The starting design is a 67-residue minibinder of three helices, set against a periplasmic protein from Vitreoscilla; the target sequence shown may be only one domain of it. Every structure and outcome below is computed, not measured, and may not reflect real binding.

Target sequence: MGSVMIPTLKKTTLGCVLFVSFFACMQTAHAVGMNCNTSQLGLTPTQKNQLRQLRHEYRTLRDDMTRKKPSAATARRDLVQILMQDDFNDHAARQYVSQKYLYNAELDMQDLRMQHYFFKVLTPQQKQQWLSQCQ
Starting binder sequence: DDDDDDELFILFLWFQFARIKRLVSENPGDEEVRERARRIFQELYDYAKRRDDELAEEIKAALEALA

Modelled complex:
């Protein structure tokens, strides 16, 4: 959740403003590894069943998004057509550019939704542990 | 029983992969972010191979995009 967008290319500022004590950032890279798996949260059997159902829903979602992904062949054809025309077609170009961004935005939104459902399964203590050890 | 934990672990890996991809996209041109993402993607890939082919393929593609 520390993905705050600093306006302008200020990569060191993102780390400098409120994250000076982020020396643990390198340690959180290690925490993203094995220390952040769900077995460390002390999940109950009921919680495991809920997350198993969520895993199936997530897989269905991913399959659905794959079917909606713009085909590389179609995207290349559209690009070539835009480039080969005598005049620049603003409408076609906007559609071409927007289509790939809209797909990626929808994918990101659905991933965030699934992460939210994951958090709803957790107790307040488990949420706190996950955030402190996996961020 | 024990395989249930592997499935839940894969769900966790997908969530982490999505979060790091977002971090990269929100910080274009930030070399420190790219290097951090590369290291994390490698760790995720090492766990994902042999467990979830789709996740492993997507992480590998993300690593190649960062090269």
């Amino acid at each position: 959740m520390g993905s705050v967008m600093i306006p302008t290319l200020k990569k060191t500022t993102l780390g400098c403003v409120l994250f000076v004590s982020f020396f643990a950032c390198m340690q959180t890279a290690h925490a993203v590894g094995m220390n952040c798996n769900t077995s460390q949260l002390g999940l109950t059997p009921t919680q495991k069943n809920q997350l198993r159902q969520l895993r199936h829903e997530y897989r269905t979602l991913r399959d659905d998004m794959t079917r909606k992904k713009p085909s590389a062949a179609t995207a290349r054809r559209d690009l070539v057509q835009i480039l080969m025309q005598d005049d620049f077609n603003d409408h076609a170009a906007r559609q071409y550019v927007s289509q790939k961004y809209l797909y990626n935005a929808e994918l990101d939104m659905q991933d965030l939704r699934m992460q939210h459902y994951f958090f709803k399964v957790l107790t307040p203590q488990q949420k706190q542990q996950w955030l402190s050890q996996c961020q | 029983d024990d395989d249930d934990d592997d499935e839940l672990f894969i769900l966790f890996l997908w969530f982490q992969f999505a979060r790091i991809k977002r971090l990269v996209s929100e910080n274009p041109g930030d070399e420190e972010v790219r290097e951090r993402a590369r290291r994390i993607f490698q760790e995720l890939y090492d766990y994902a191979k042999r467990r979830d082919d789709e996740l492993a393929e997507e992480i590998k593609a993300a690593l190649e995009a960062l090269a």

Helix 1 of the binder does most of the work. Near its start, Asp4 and Asp5 pair with the target's Arg52 and Lys48. Further along, Leu8 rests on the target's Leu51, Phe12 on Cys36, Asn37 and Trp130, Trp14 on Tyr58 and Arg62, and Phe15 on Met114, Gln115 and Phe118. Helix 3 and the loop before it add charged contacts: binder Asp52 with target Arg55, and Glu58 with Arg62. Helix 2 contributes less, mainly Ile40 and Tyr47 against Val32 and Met34. This design is the first baseline.

Under I10V, A18V, D30I and E43G together, the interface with the target is predicted to become weaker. In the baseline, Ala18 on helix 1 sits against the target's Asp111, Ile10 and Glu43 make only glancing contacts, and Asp30, in a loop, makes none that lasts. The model finds no reliable placement for the variant, so the contacts cannot say which mutation is costly. The baseline stays.

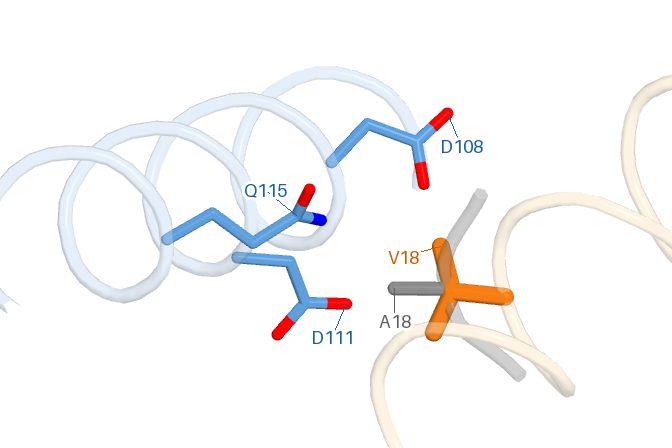
A18V on the binder, with the old side chain in gray, the new one in orange, and target residues Asp108, Asp111 and Gln115 in blue. Here and below, any dashes link polar atoms that lie close in one sampled model; some don't hold up in repeat predictions, and the text doesn't count them.

Engagement of the target by the K60R variant persists essentially unchanged in the prediction. Residue 60 lies on helix 3 and has no steady target contact as either lysine or arginine. Both are also positively charged, so little change is unsurprising. The baseline is kept.

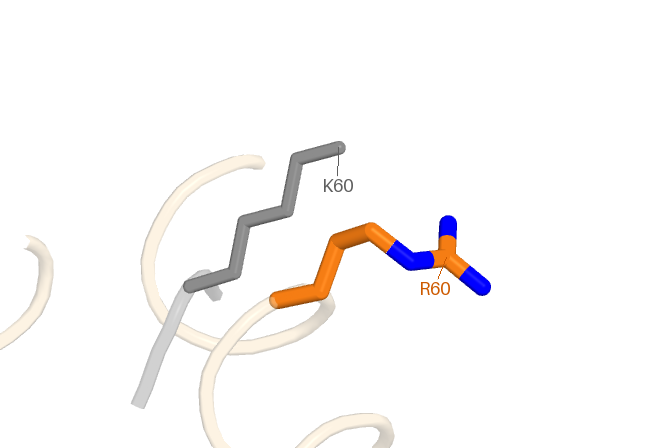
K60R on helix 3, where no target residue is close enough to be drawn.

Swapping in L8D is expected to leave the binder a weaker binder of the target. Leu8, on helix 1, lies against the target's Leu51. The variant has no dependable modelled pose, but a charged aspartate is probably a poor partner for that greasy leucine. Leu8 remains in the baseline.

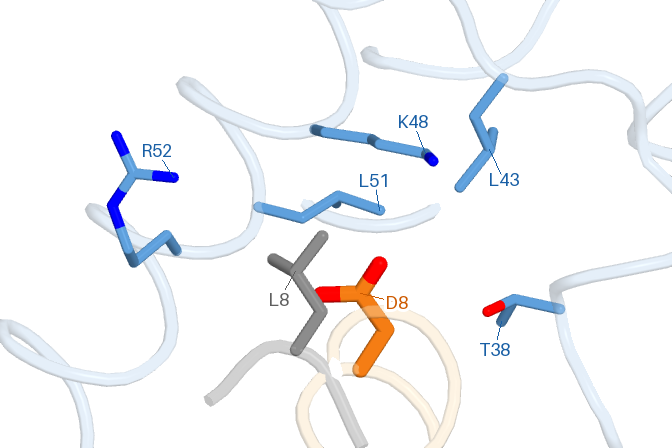
L8D on helix 1, with target residues Thr38, Leu43, Lys48, Leu51 and Arg52.

Under D5W, the interface is predicted to become neither stronger nor weaker. Asp5, near the start of helix 1, forms a salt bridge with the target's Lys48. Trp5 gives that up and leans on Thr38 and Ser39 instead, while the whole pose shifts. The new packing may roughly repay the lost charge pair. The baseline does not change.

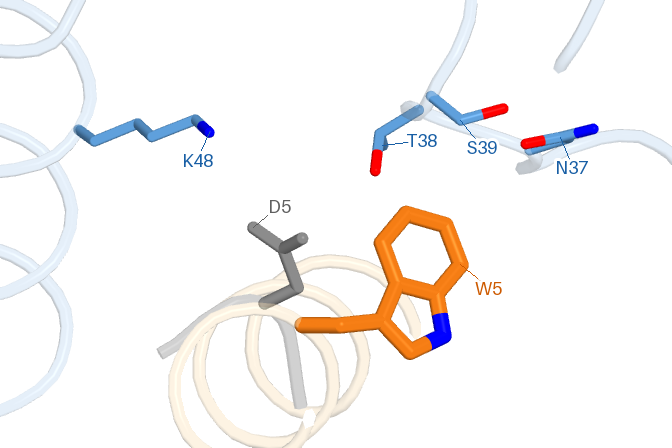
D5W near the start of helix 1, with target residues Asn37, Thr38, Ser39 and Lys48.

Engagement of the target by the R19N variant intensifies greatly in the prediction. Arg19, in the second half of helix 1, only grazes the target's Cys134 and Gln135. Asn19 hydrogen-bonds to Gln115 and packs against Gln135, and nearby Leu8 and Phe12 gain contacts with Arg52 and Leu51. A compact polar amide seems to suit these glutamines better than a long charged chain. R19N joins the baseline.

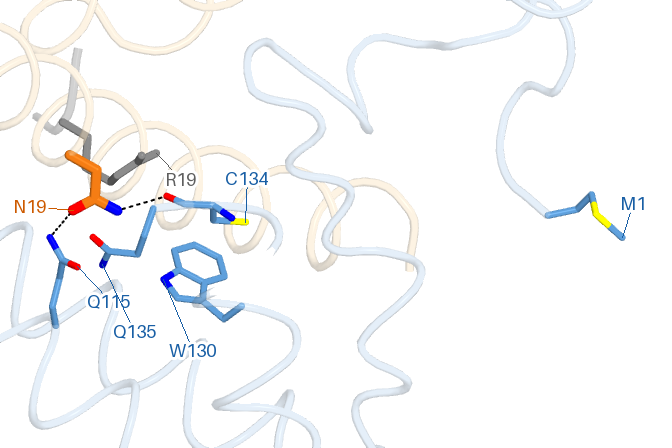
R19N on helix 1, with target residues Met1, Gln115, Trp130, Cys134 and Gln135.

Swapping in L11I, F12H, F15Y and Q16L together is predicted to leave the binder a far weaker binder of the target. All four sit mid-helix 1: Leu11 against Arg55 and Tyr58, Phe12 and Phe15 around Phe118 and Trp130, and Gln16 against Cys36. The variant has no trustworthy pose, so no culprit can be singled out; tyrosine's added hydroxyl in a mostly greasy patch may contribute. All four mutations are dropped.

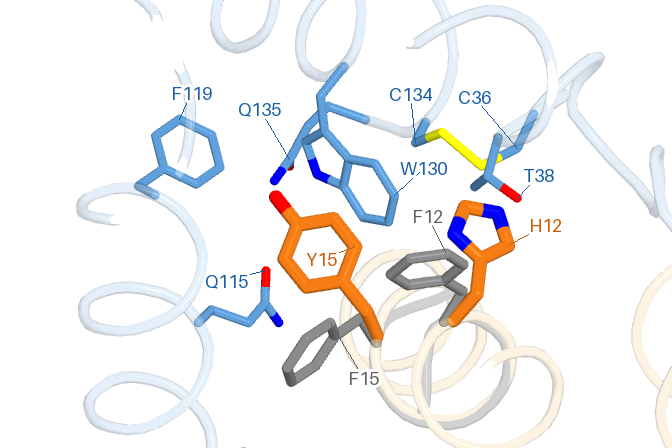
F12H and F15Y, laid onto the earlier design's pose, with target residues Cys36, Thr38, Gln115, Phe119, Trp130, Cys134 and Gln135.

Under E32R, the interface is expected to become neither stronger nor weaker. Residue 32, at the helix 2 end of the binder, has no steady contact with the target before or after, even though its charge is reversed. The pose does shift, and the contacts do not explain why. The baseline stands.

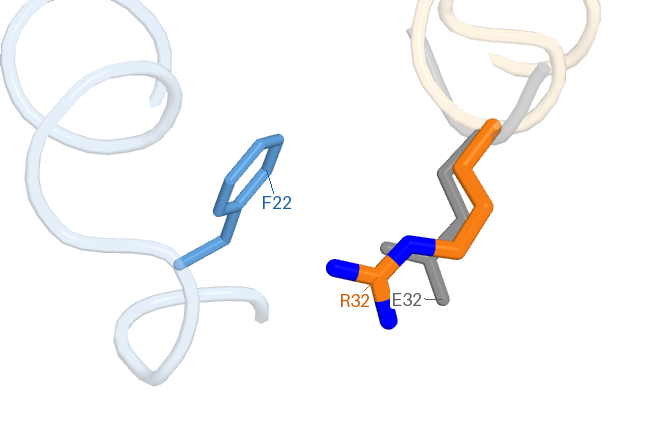
E32R on helix 2, with the old binder laid onto the new pose and target residue Phe22.

Engagement of the target by the W14K variant wanes sharply in the prediction. Trp14, on helix 1, packs against the target's Tyr58 and Arg62. Lys14 still touches Tyr58 but comes close to Arg59, a like charge. As the pose shifts, binder residues Glu7, Asp52 and Glu54 lose salt bridges with target arginines, and new contacts at Glu7, Phe12 and Arg36 do not make up for it. The loss of charge pairs is a plausible cause. Trp14 stays in the baseline.

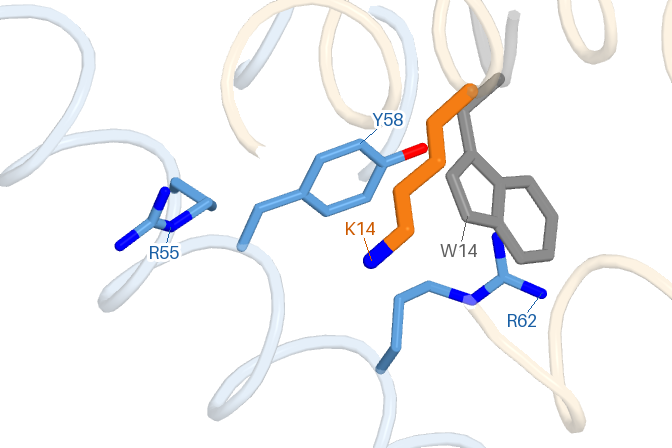
W14K on helix 1, with target residues Arg55, Tyr58 and Arg62.

Swapping in F9Q, F12T, E43L and E58L together is predicted to leave the binder an equally good binder of the target. On helix 1, Gln9 and Thr12 both hydrogen-bond to the backbone of Cys36, though Thr12 gives up much of Phe12's packing. On helix 2, Leu43 reaches Met34. On helix 3, Leu58 loses Glu58's salt bridge with Arg62, and Asp5 and Glu54 lose theirs as the pose shifts. New hydrogen bonds and packing may offset the missing charge pairs. None of the four is carried forward.

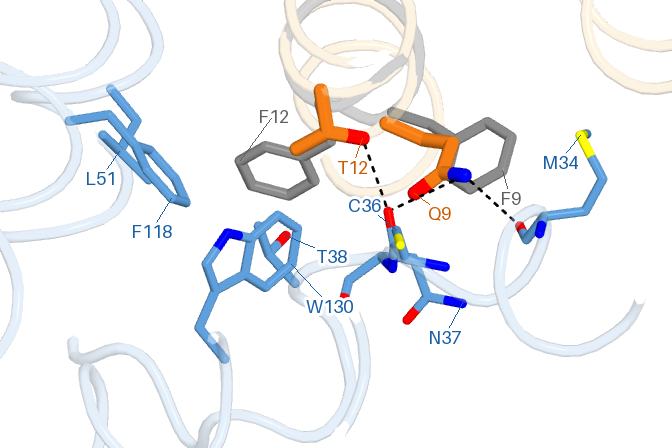
F9Q and F12T on helix 1, with target residues Met34, Cys36, Asn37, Thr38, Leu51, Phe118 and Trp130.

Under E7W, the interface is predicted to become weaker. Glu7, on helix 1, forms salt bridges with the target's Arg55 and Arg59. Trp7 still packs on Arg55, but it has no charge to offer either arginine, which probably accounts for the drop. Leu8 also loses its packing on Arg52. Glu7 is retained.

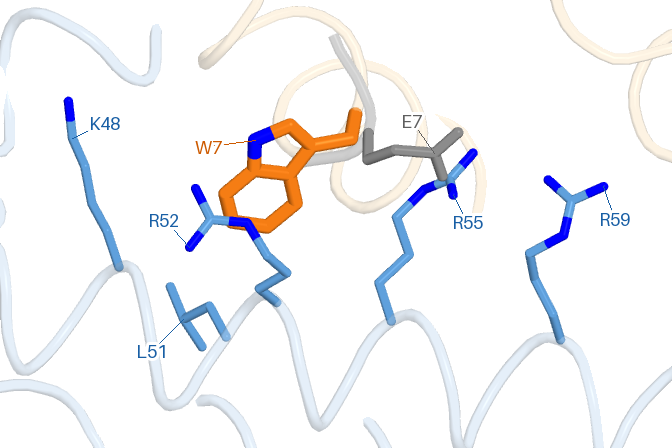
E7W on helix 1, with target residues Lys48, Leu51, Arg52, Arg55 and Arg59.

Engagement of the target by the E54G variant intensifies in the prediction. Glu54, on helix 3, pairs with the target's Arg62 but also sits near Asp63, which carries the same charge. Gly54 makes no steady contact, while Leu11 gains packing on Leu51 and Phe15 on Tyr58. Relief from the repulsion may outweigh the lost salt bridge. E54G joins R19N in the baseline.

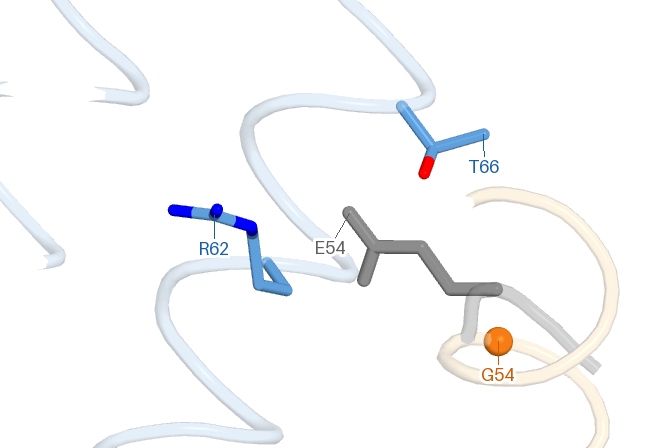
E54G on helix 3, with target residues Arg62 and Thr66.

Swapping in R36E is expected to leave the binder an equally good binder of the target. Residue 36, on helix 2, has no steady target contact in either form. The pose shifts and Ile40 comes to rest on Met34, but nothing at position 36 itself explains that. The baseline stays.

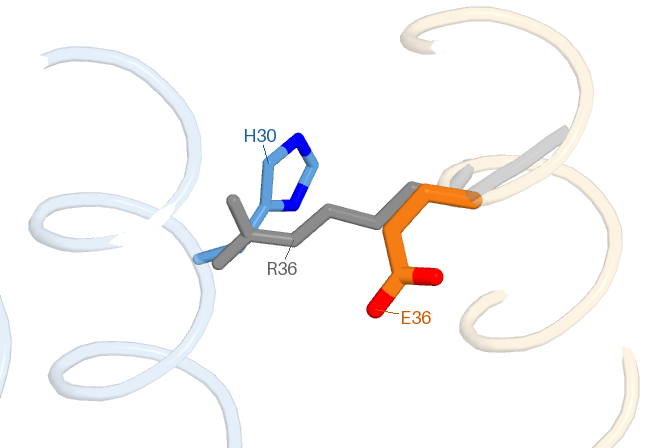
R36E on helix 2, with the old binder laid onto the new pose and target residue His30.

Under F12G, W14R, F15I and A18I together, the interface is predicted to become stronger. Gly12 gives up Phe12's packing on Thr38, Phe118 and Trp130. Arg14 keeps its contact with Tyr58 and adds a hydrogen bond to it, despite lying near Arg62. Ile15 still packs on Met114, Gln115, Phe118 and Trp130, and Ile18 still meets Asp111. The pose shifts too, with Glu7 now pairing with Arg52 and Leu8's backbone hydrogen-bonding to Thr38. The new polar contacts may help, but the four mutations are not separated. All four enter the baseline.

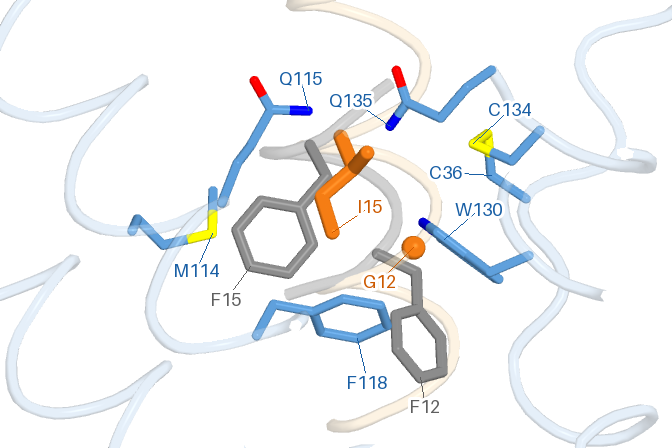
F12G and F15I on helix 1, with target residues Cys36, Met114, Gln115, Phe118, Trp130, Cys134 and Gln135.

Engagement of the target by the variant carrying L8R, I10D, N19G and R51Y wanes sharply in the prediction. Leu8 packs on Lys48, Leu51 and Arg52, Ile10 on Arg55, and Asn19 hydrogen-bonds to Gln115, Gln135 and the backbone of Cys134; Arg51, in a loop, has no steady contact. No reliable pose emerges for the variant. Glycine has no side chain to replace Asn19's hydrogen bonds, one likely cost among several possible ones. The baseline is unchanged.

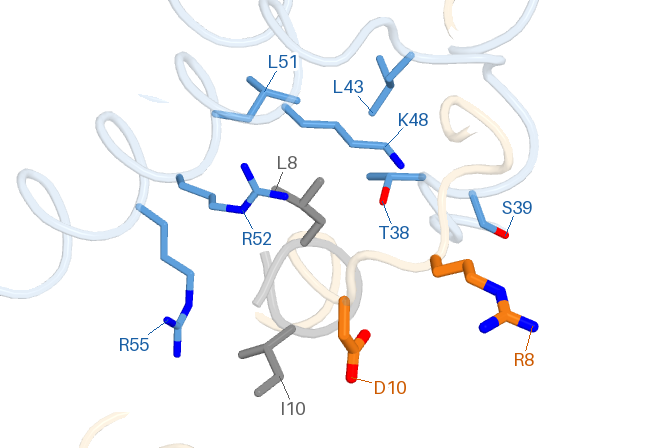
L8R and I10D, laid onto the earlier design's pose, with target residues Thr38, Ser39, Leu43, Lys48, Leu51, Arg52 and Arg55.

Swapping in Q16G is predicted to leave the binder a weaker binder of the target. Gln16, on helix 1, hydrogen-bonds to the backbone of Met34 and packs on Met34 and Cys36. Gly16 only grazes Cys36 and Cys134, and neighboring Asn19 loses its hydrogen bond to Gln135. Losing the polar side chain probably explains the result. Gln16 stays.

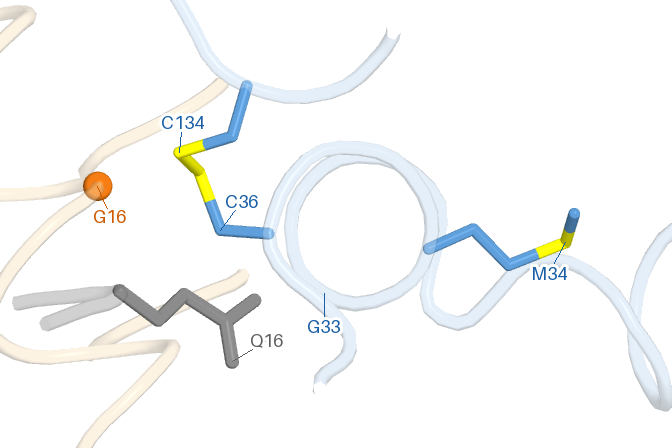
Q16G on helix 1, with target residues Gly33, Met34, Cys36 and Cys134.

Under L13M, the interface is expected to become neither stronger nor weaker. Leu13, on helix 1, lightly brushes Cys36, and Met13 does the same. Both are greasy and similar in size, which fits the flat result, although Glu7 loses its salt bridge with Arg52. The baseline is kept.

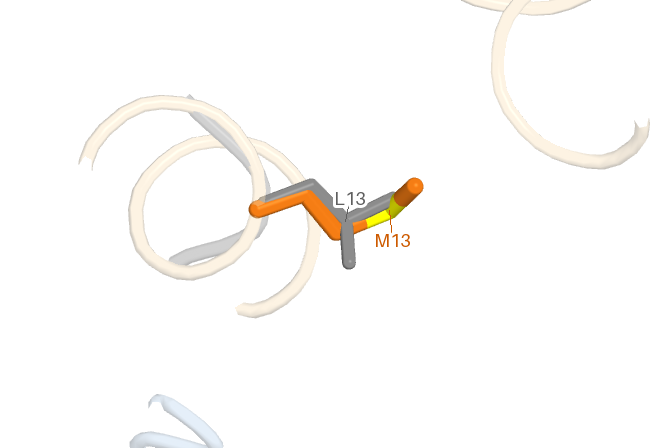
L13M on helix 1, where no target residue is close enough to be drawn.

Engagement of the target by the L23E variant persists essentially unchanged in the prediction. Residue 23, late in helix 1, has no steady target contact in either form. Elsewhere, Glu7 gains a salt bridge with Arg55 and Leu13 packs on Met34, while Ile20 lets go of Met34 and Gln16's hydrogen bond moves from the backbone of Met34 to that of Gly33. These gains and losses may cancel. The baseline does not change.

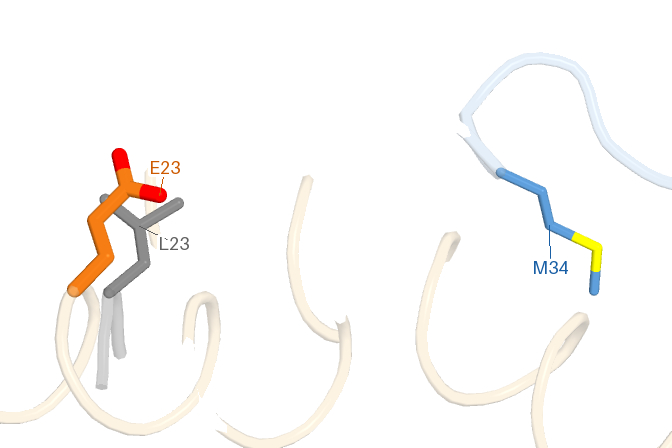
L23E late in helix 1, with target residue Met34.

Swapping in E7K, R14H, I18R and K21R together is predicted to leave the binder a far weaker binder of the target. Lys7 replaces Glu7's salt bridge with Arg52 by a like charge near Arg55, though it packs there and its backbone hydrogen-bonds to that residue. His14 loses the hydrogen bond to Tyr58, and Asn19 loses those to Gln115 and Gln135. Arg18 does gain a salt bridge with Asp111, and Arg21 grazes Asp108. Reversing the charge at position 7 is a likely contributor, but the mutations are not separated. None is carried forward.

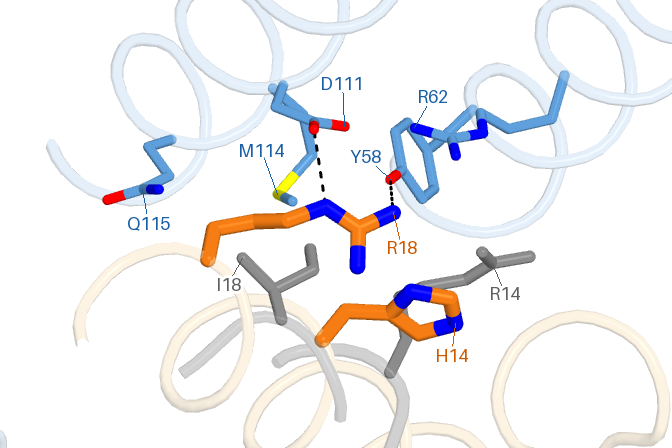
R14H and I18R on helix 1, with target residues Tyr58, Arg62, Asp111, Met114 and Gln115.

The overall best is therefore the baseline carrying R19N, E54G, F12G, W14R, F15I and A18I, predicted to be a far stronger binder than the starting design.

Final binder sequence: DDDDDDELFILGLRIQFINIKRLVSENPGDEEVRERARRIFQELYDYAKRRDDGLAEEIKAALEALA

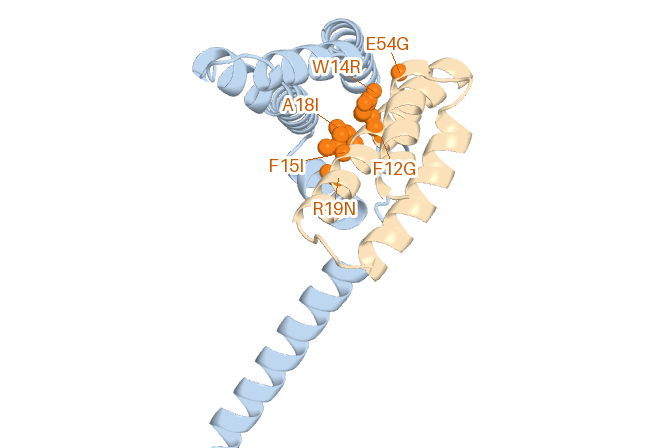
The whole final complex, with the target in pale blue, the binder in pale orange, and the side chains that differ from the start as orange spheres.

For this target, the predictions favor a first helix that matches each patch it crosses. Facing Arg52, Arg55 and Arg59, they favor an acidic residue at position 7; tryptophan alone weakens the interface, and lysine appears in a group that fares far worse. Asp4 and Asp52 make similar charge pairs but are never tested. Position 8 favors leucine beside Leu51, since aspartate alone is costly and arginine appears in a failing group.

Gln16 and Asn19 have the clearest polar roles, near Met34 and near Gln115 and Gln135. Position 15 seems to want a purely greasy side chain against Met114, Phe118 and Trp130: phenylalanine and isoleucine both serve, while tyrosine appears only in a group that fares far worse. Position 14 can be tryptophan or, in the company of other changes, arginine, but lysine is a poor choice. Position 12 tolerates glycine within a successful group, so a large side chain there is not essential. Isoleucine at 18 is likewise supported only as part of that group.

The predictions advise against an acidic residue at position 54, near Asp63, and against charge at position 8. Changes at positions 32, 36, 60 and 23, which lack steady contacts, bring little predicted benefit.